# Mutating an antibody Fv against a DUF86 protein

The target was a DUF86 domain-containing protein from a Chloroflexota bacterium.

Target sequence: MKKSPKNDPDQLGHILAAAQETQRFLYNHTRQEFDDDRILQLAVEKLAQNIGEAANQLTDQFKSEHEHIPWTKIIGIRHRLVHDFTAVDLDVVWDTVIVEIPDRIAKLQRIPEDN

Starting Fv, numbered sequentially along each chain: VH: QVQLVQSGAEVKKPGSSVKVSCKASGGTLRVYTISWVRQAPGQGLEWMGWIFRAFDKTNYAQKFQGRVIITADESSNTAYMELNSLKSEDTAVYYCAKDYDYRVVGNEIIFAIAFDIWGQGTMVTVSS VL: DIVLTQTPLSLPVSLGDQASISCRSSQSLLNRYGNTNLHWYLQKPGQSPKLLIYKVSNRQSGVPDRFSGSGSGTDFTLKISRVEAEDLGVYFCSQGDDDNTVTFGAGTKLELK

Predicted complex (target, then binder):
Amino acid sequence: MKKSPKNDPDQLGHILAAAQETQRFLYNHTRQEFDDDRILQLAVEKLAQNIGEAANQLTDQFKSEHEHIPWTKIIGIRHRLVHDFTAVDLDVVWDTVIVEIPDRIAKLQRIPEDN
Amino acid sequence: QVQLVQSGAEVKKPGSSVKVSCKASGGTLRVYTISWVRQAPGQGLEWMGWIFRAFDKTNYAQKFQGRVIITADESSNTAYMELNSLKSEDTAVYYCAKDYDYRVVGNEIIFAIAFDIWGQGTMVTVSS
Amino acid sequence: DIVLTQTPLSLPVSLGDQASISCRSSQSLLNRYGNTNLHWYLQKPGQSPKLLIYKVSNRQSGVPDRFSGSGSGTDFTLKISRVEAEDLGVYFCSQGDDDNTVTFGAGTKLELK
């Protein structure tokens, strides 16, 4: 998808939806349950990658207007996750989905209210 | 597997401070609850506090509140325990330990506080 | 703070004996989530403590089935069905409360007669 300011609201919506679904999947789970559930691991890895891809499709202007959001870290999610499922570092995936993504949701939810 | 390796033994004078390190390997310390537990010679175990660095949360036993500072450095994958205003009764082996699991419920984290991995211990002797 | 009282403080045994160690809490350990965070550790001489039993009755990986934990509310028990030489040392119970604070029992020394 080409970068265009008119598409920024759609990309933001995709980010928020994927982040919220990640939280729903992990609700009431232990770290040990996550480590033992390969389907859950793959699902949240894919959602995290989709967040990074949608953030990468935002215009530079949109990102500059919201500099309090660490766009480089969000976009970098897709590069930090290993595509070979047997090589995935579960600490990195868990940190991403439990710590980084919820923090991003809180910051991202304020953007529609500001506009 | 996760391993915790602590800094070496220290001899301190009363009124001084000590800072013990606990380096994690085989895992990312940032997403573990790391506790500090001490044991005076011939005595039982005494929990001092924990840190969960990912959320910048700490919790201290009331006995040590105001004297203990627990921190973690993500870049070195190392936790630290600093105990200030040392007294002779602070002579003990100091352990770091990792909680075996925790549960996420919305914005709340529920800890088991069951220590499955322990450091080797650091003897701190406080004497004149 | 919750106080854990272990009895006995010293337990002399012969190898092959059954051993039973009690941990009593000053208040119920059933938390608001329906869990009981009561755990047992063994500390052998010169070593760090090792987790044996977590959440009352769950054996940690690698712990022999001769170890069993039981109890509820305020009264908890660790049993060793047949004591072996490697079981000698000091046993501690611990608890984690709703505020994620930790206390330990004073310990029970399992030793040869």

All structures and binding effects described here came from computation, not from measurement.

## CDR-H3 and CDR-H1 against the target's strand and helix

The first mutant combined H:G27L, H:Y32H, H:F55L and H:R103Y (H: and L: mark the heavy and light chains, and target residues have no prefix). H:G27 had grazed D91, H:Y32 had hydrogen-bonded to D91, and H:F55 had rested on I98 and V99. H:R103 had lain along N28 and T30, with a hydrogen bond to the N28 backbone and a salt bridge to E33. In this model, the mutations appeared to leave the Fv worse at binding the target. H:H32 kept its bond to D91, but H:L55 reached only V99 and H:Y103 only T30. Either loss could have contributed.

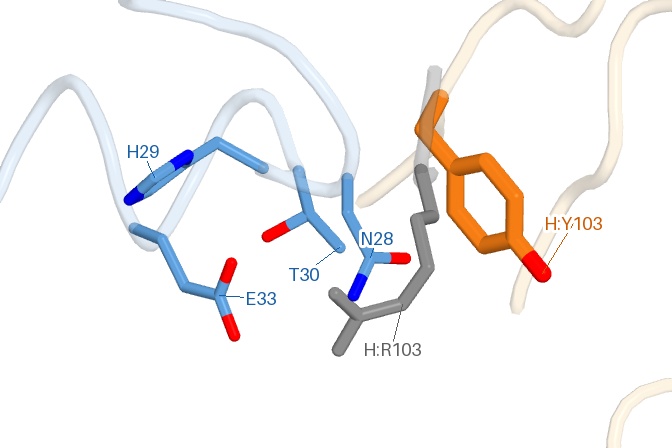
H:R103Y beside N28, H29, T30 and E33, with the old side chain gray, the new one orange and target residues blue. Dashes in these pictures mark polar contacts in a single prediction; some don't hold up in repeat predictions, and the text doesn't count them.

The next mutant, H:R103N, changed only the arginine that spanned N28, T30 and E33. Following this mutation, the complex was predicted to be far less stable. No reliable pose emerged, but asparagine, being short and neutral, probably could neither cover T30 nor pair with E33.

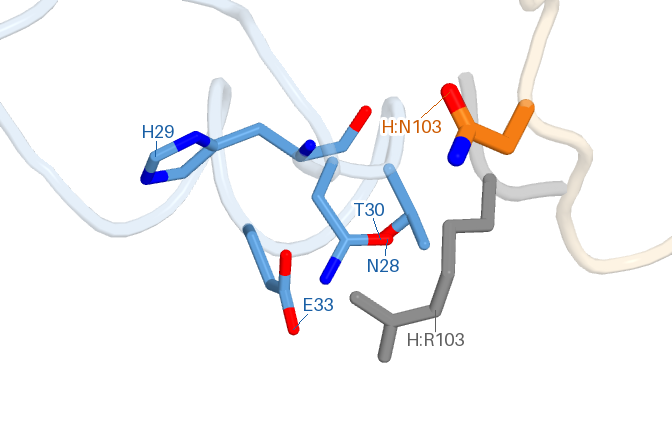
H:R103N with target residues N28, H29, T30 and E33.

H:T28L replaced a CDR-H1 threonine that lay against D91 and bonded to it through the backbone. After this mutation, the predicted affinity was higher, and the mutant replaced the starting design as the running best. Leucine preserved the backbone bond and also reached V92, so a little extra nonpolar contact with the helix may have helped in this setting.

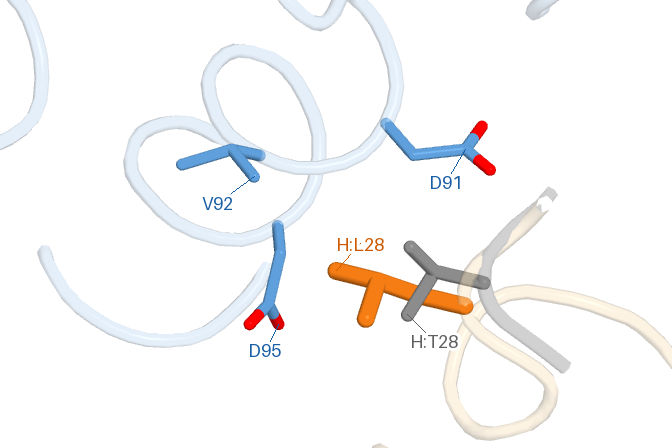
H:T28L with target residues D91, V92 and D95.

H:L28M, H:Y32F, H:Y102R and H:V104P were then made together. H:L28 had touched D91 and V92, H:Y32 had bonded to D91, and H:Y102 had bonded to W94 and the R31 backbone. H:V104 had paired its backbone with those of N28 and H29 while leaning on W94 and I98. This variant was expected to bind far less tightly than the running best, and it could not be placed with confidence. Proline lacks a backbone NH and phenylalanine a hydroxyl, so lost hydrogen bonds were plausible causes, as was the missing ring at H:102.

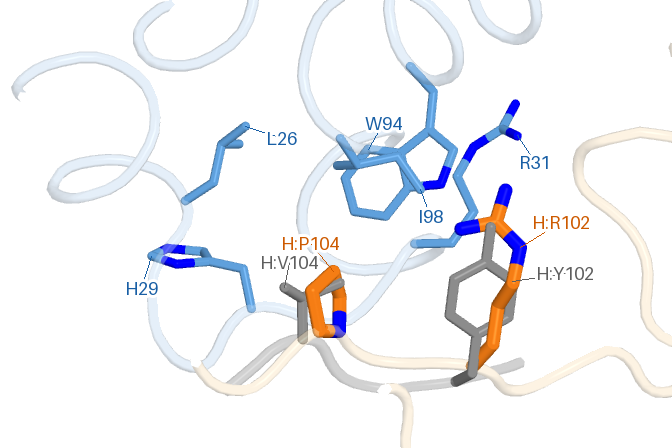
H:V104P and H:Y102R laid onto the earlier design's pose, near L26, H29, R31, W94 and I98.

H:D101G removed a carboxylate that accepted hydrogen bonds from T30 and the backbone of R31 and Q32. With this mutation, the Fv was predicted to bind much less strongly. Its position on the target was uncertain. The aspartate had probably capped the helix beginning at R31, since the free NH groups in a helix's first turn suit a negatively charged acceptor.

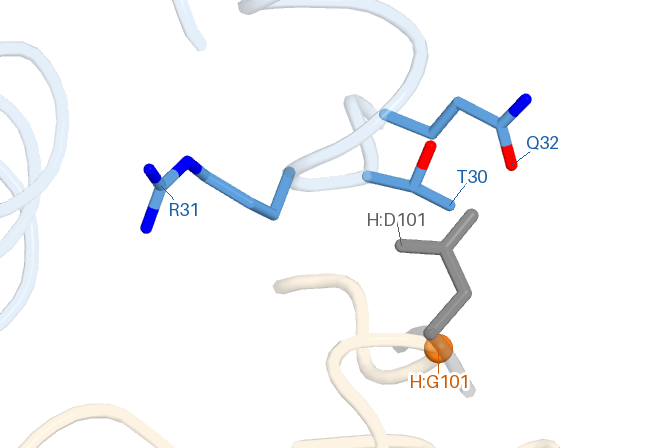
H:D101G with target residues T30, R31 and Q32.

## The surface from D91 to V99 and the loops around it

H:F55G deleted the CDR-H2 ring that sat on I98 and V99. In the model, this appeared to make the Fv a poorer binder. Glycine made no lasting contact with the target, which suggested that covering this nonpolar patch had been useful.

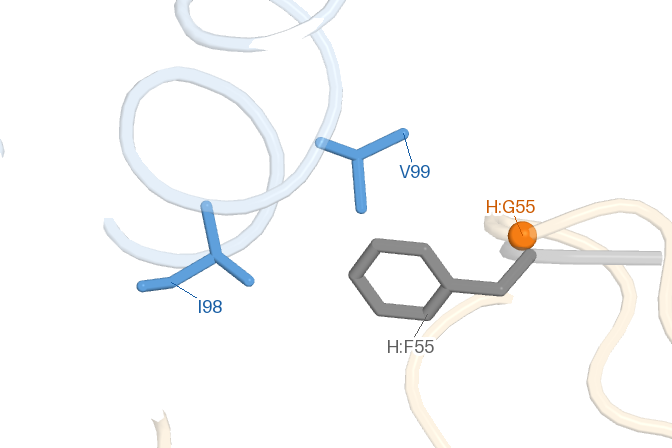
H:F55G with target residues I98 and V99.

The following mutant carried H:V31I, H:V105N, H:A112I and L:G96L. H:V31 had nestled against D91, W94 and D95, and H:V105 against Y27 and N28, while the other two had no persistent target contact. Following these mutations, the modelled complex was more stable, and all four joined H:T28L in the running best. H:I31 kept the same partners, H:N105 stayed on Y27, and H:N107 gained a hydrogen bond to Q23, although the backbone bond from H:Y102 to R31 dropped out. A fuller fit at H:31 or a shift in CDR-H3 might have been responsible, but no mutation was tested separately.

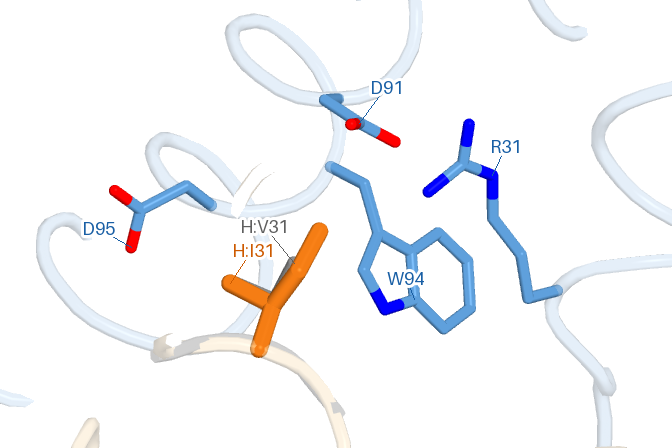
H:V31I with target residues R31, D91, W94 and D95.

H:L28T restored threonine where leucine had been touching D91 and V92. After this reversal, the computed affinity was about the same, and the running best kept leucine. Threonine gave up V92 but added a hydrogen bond to D91. In this background, the polar contact apparently made up for the nonpolar one.

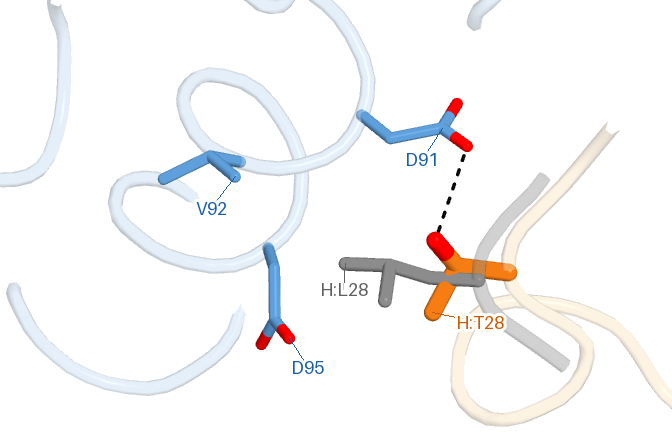
H:L28T with target residues D91, V92 and D95.

H:A114K put lysine at a CDR-H3 position that had no regular contact with the target. The variant was expected to bind more tightly than the running best, and it was carried forward. The lysine did not engage the target either. Elsewhere, H:Y100 settled against R31 and Q32 and H:Y32 against D91, while H:D101 lost its hold on T30 and its packing against R31. The benefit was perhaps indirect, arising from how the loop sat.

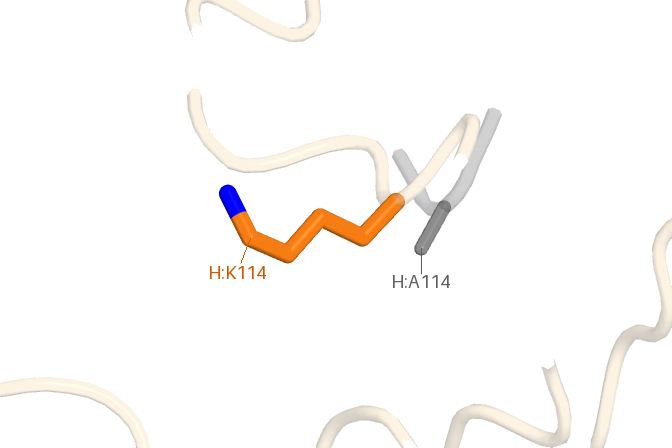
H:A114K, with no target residue near enough to be drawn.

H:V104S made a small polar residue of the valine that leaned on W94 and I98 and paired with the backbone of N28 and H29. So mutated, the Fv was predicted to bind about as strongly, and the valine was retained. Serine lost the side-chain packing but kept the backbone bonds, implying that the main chain mattered most here.

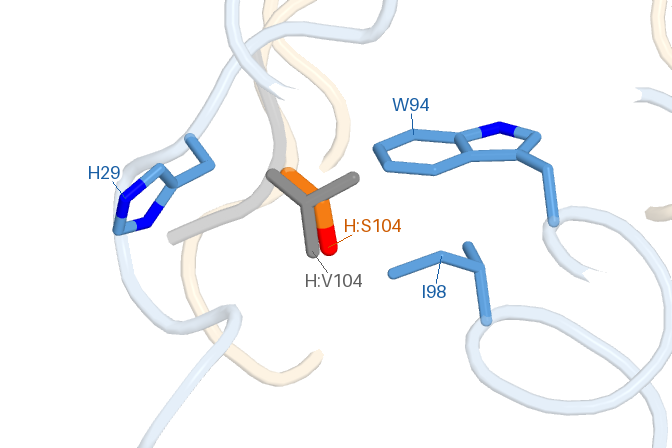
H:V104S with target residues H29, W94 and I98.

## The tyrosines facing W94 and D91

H:Y102R, this time alone, replaced the tyrosine that lay on W94 and hydrogen-bonded to it and to the R31 backbone. In this model, the mutation appeared to leave the Fv far worse at binding. There was no dependable pose to inspect. A flexible cation was probably a poor substitute for the ring, particularly close to the positive R31.

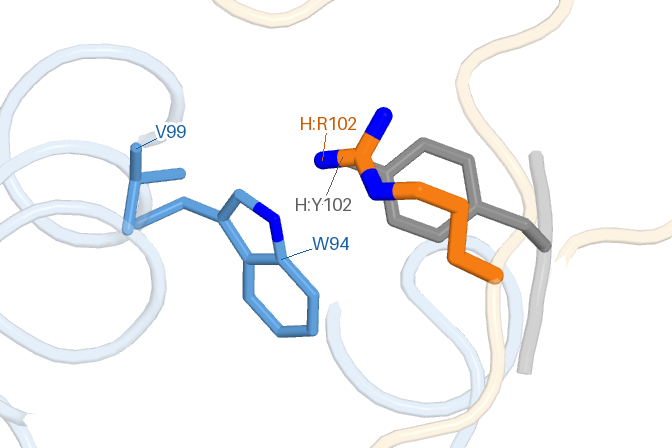
H:Y102R with target residues W94 and V99.

H:Y32K replaced the tyrosine that pressed against D91 and hydrogen-bonded to it. Following this mutation, the complex was computed to be far less stable. Lysine did form a salt bridge with D91, but H:I31 lost W94, H:F55 lost I98, and H:Y102 lost its backbone bond to R31. The ring may have braced the surrounding interface in a way that a charge pair could not.

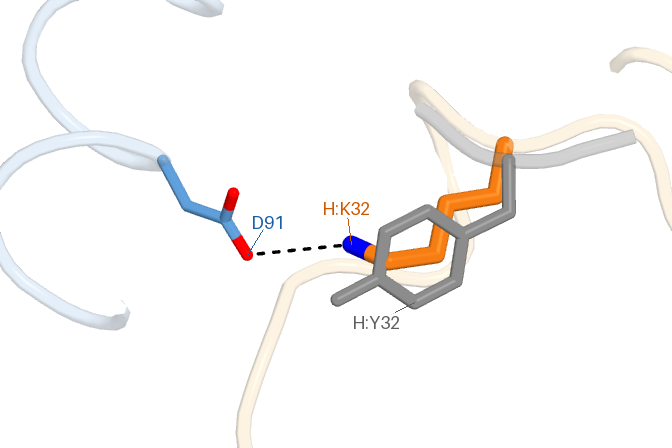
H:Y32K with target residue D91.

## CDR-H3 along Y27 to E33, and the interface rim

H:G27N, H:D101Y, H:N105Y and L:Y54N came next as a group. H:D101 had bonded to the backbone of R31 and Q32, and H:N105 to Y27. H:G27 had only brushed D91, as the framework residue L:Y54 had Q32. After these mutations, the predicted affinity was much lower, with no well-defined pose. Losing the helix cap was a likely cause, given the H:D101G result, although the other mutations could have shared in it.

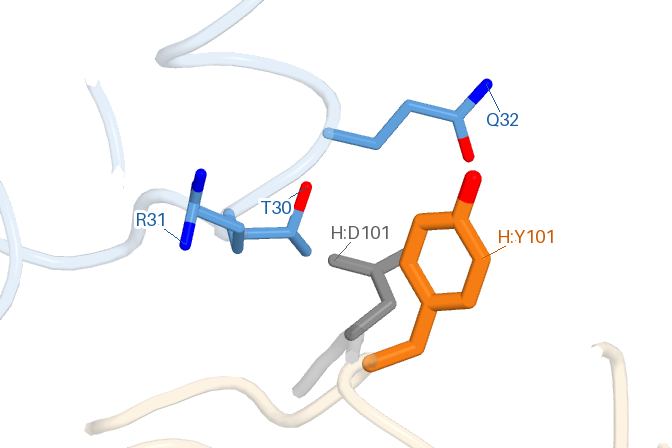
H:D101Y laid onto the earlier design's pose, near T30, R31 and Q32.

Another mutant combined H:I31K, H:A54S, H:Y100K and H:G106R. H:I31 had fitted against D91, W94 and D95, and H:Y100 against R31 and Q32, while H:A54 and H:G106 had skimmed V99 and Y27, respectively. This variant was expected to bind far less tightly than the running best. Its contacts could not be assigned reliably. Despite the nearby aspartates, the added positive charges may have been costly to bury or been repelled by R31.

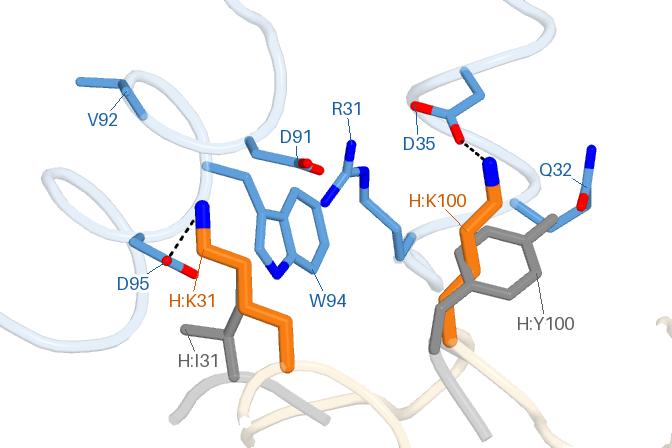
H:I31K and H:Y100K with target residues including R31, Q32, D91, W94 and D95.

H:R103Y was then made on its own, replacing the arginine that bonded to N28, lay over T30 and paired with E33. With this change, the Fv was predicted to bind less strongly. Tyrosine kept only the contact with T30. The lost polar bonds probably explained the decline, and the surviving contact may have been why it was milder than with asparagine earlier.

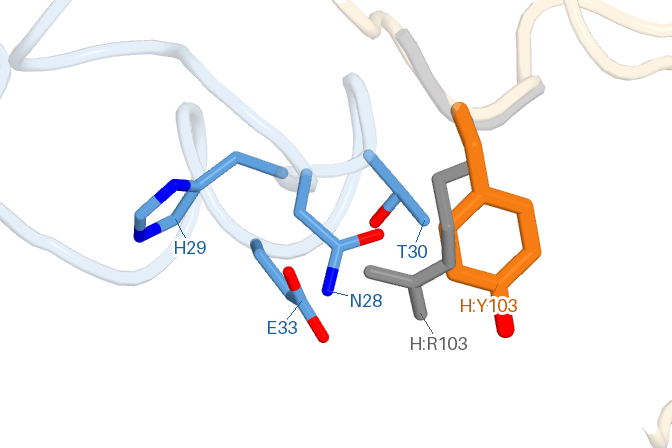
H:R103Y with target residues N28, H29, T30 and E33.

H:D101G was repeated in the newer background, where the aspartate touched Q32 and bonded to the backbone of R31 and Q32, but no longer to T30. In the model, it again appeared to leave the Fv far worse at binding. Glycine merely grazed T30, and new contacts from H:Y100 to R31 and W94 did not compensate. This pointed to the helix cap, more than the T30 bond, as the aspartate's main contribution.

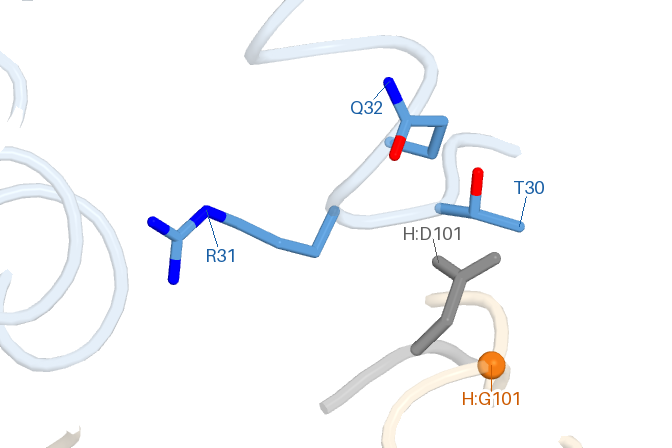
H:D101G beside target residues T30, R31 and Q32.

## The interface as a whole

The best design overall was the running best established by H:A114K, which also carried H:T28L, H:V31I, H:V105N, H:A112I and L:G96L. It was predicted to bind far better than the starting Fv, through a confidently modelled interface.

Final Fv: VH: QVQLVQSGAEVKKPGSSVKVSCKASGGLLRIYTISWVRQAPGQGLEWMGWIFRAFDKTNYAQKFQGRVIITADESSNTAYMELNSLKSEDTAVYYCAKDYDYRVNGNEIIFIIKFDIWGQGTMVTVSS VL: DIVLTQTPLSLPVSLGDQASISCRSSQSLLNRYGNTNLHWYLQKPGQSPKLLIYKVSNRQSGVPDRFSGSGSGTDFTLKISRVEAEDLGVYFCSQLDDDNTVTFGAGTKLELK

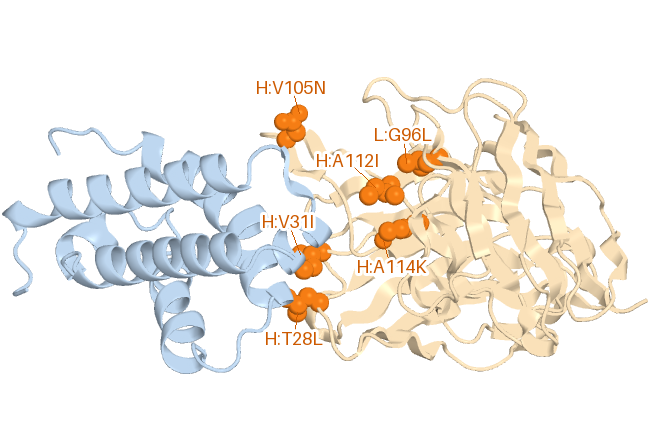
The final complex, with the target pale blue, the Fv pale orange and side chains that differ from the start as orange spheres.

The predictions favored an interface carried by the heavy chain. In CDR-H3, they preferred an aspartate at H:101 to meet the backbone of R31 and Q32, a tyrosine at H:102 against W94, and an arginine at H:103 reaching N28 and E33. At H:104, valine and serine both served, each keeping the backbone paired with N28 and H29.

Along the helix from D91 to V99, they favored tyrosine at H:32 and a large nonpolar side chain at H:55. An aliphatic residue at H:31 was present in every running best, and leucine's advantage over threonine at H:28 depended on the background. Lysine at H:114 was favored without any steady target contact.

The predictions argued against glycine at H:55 or H:101, against the neutral residues tried at H:103, and against trading the tyrosines at H:32 and H:102 for positive side chains, even where a salt bridge could form.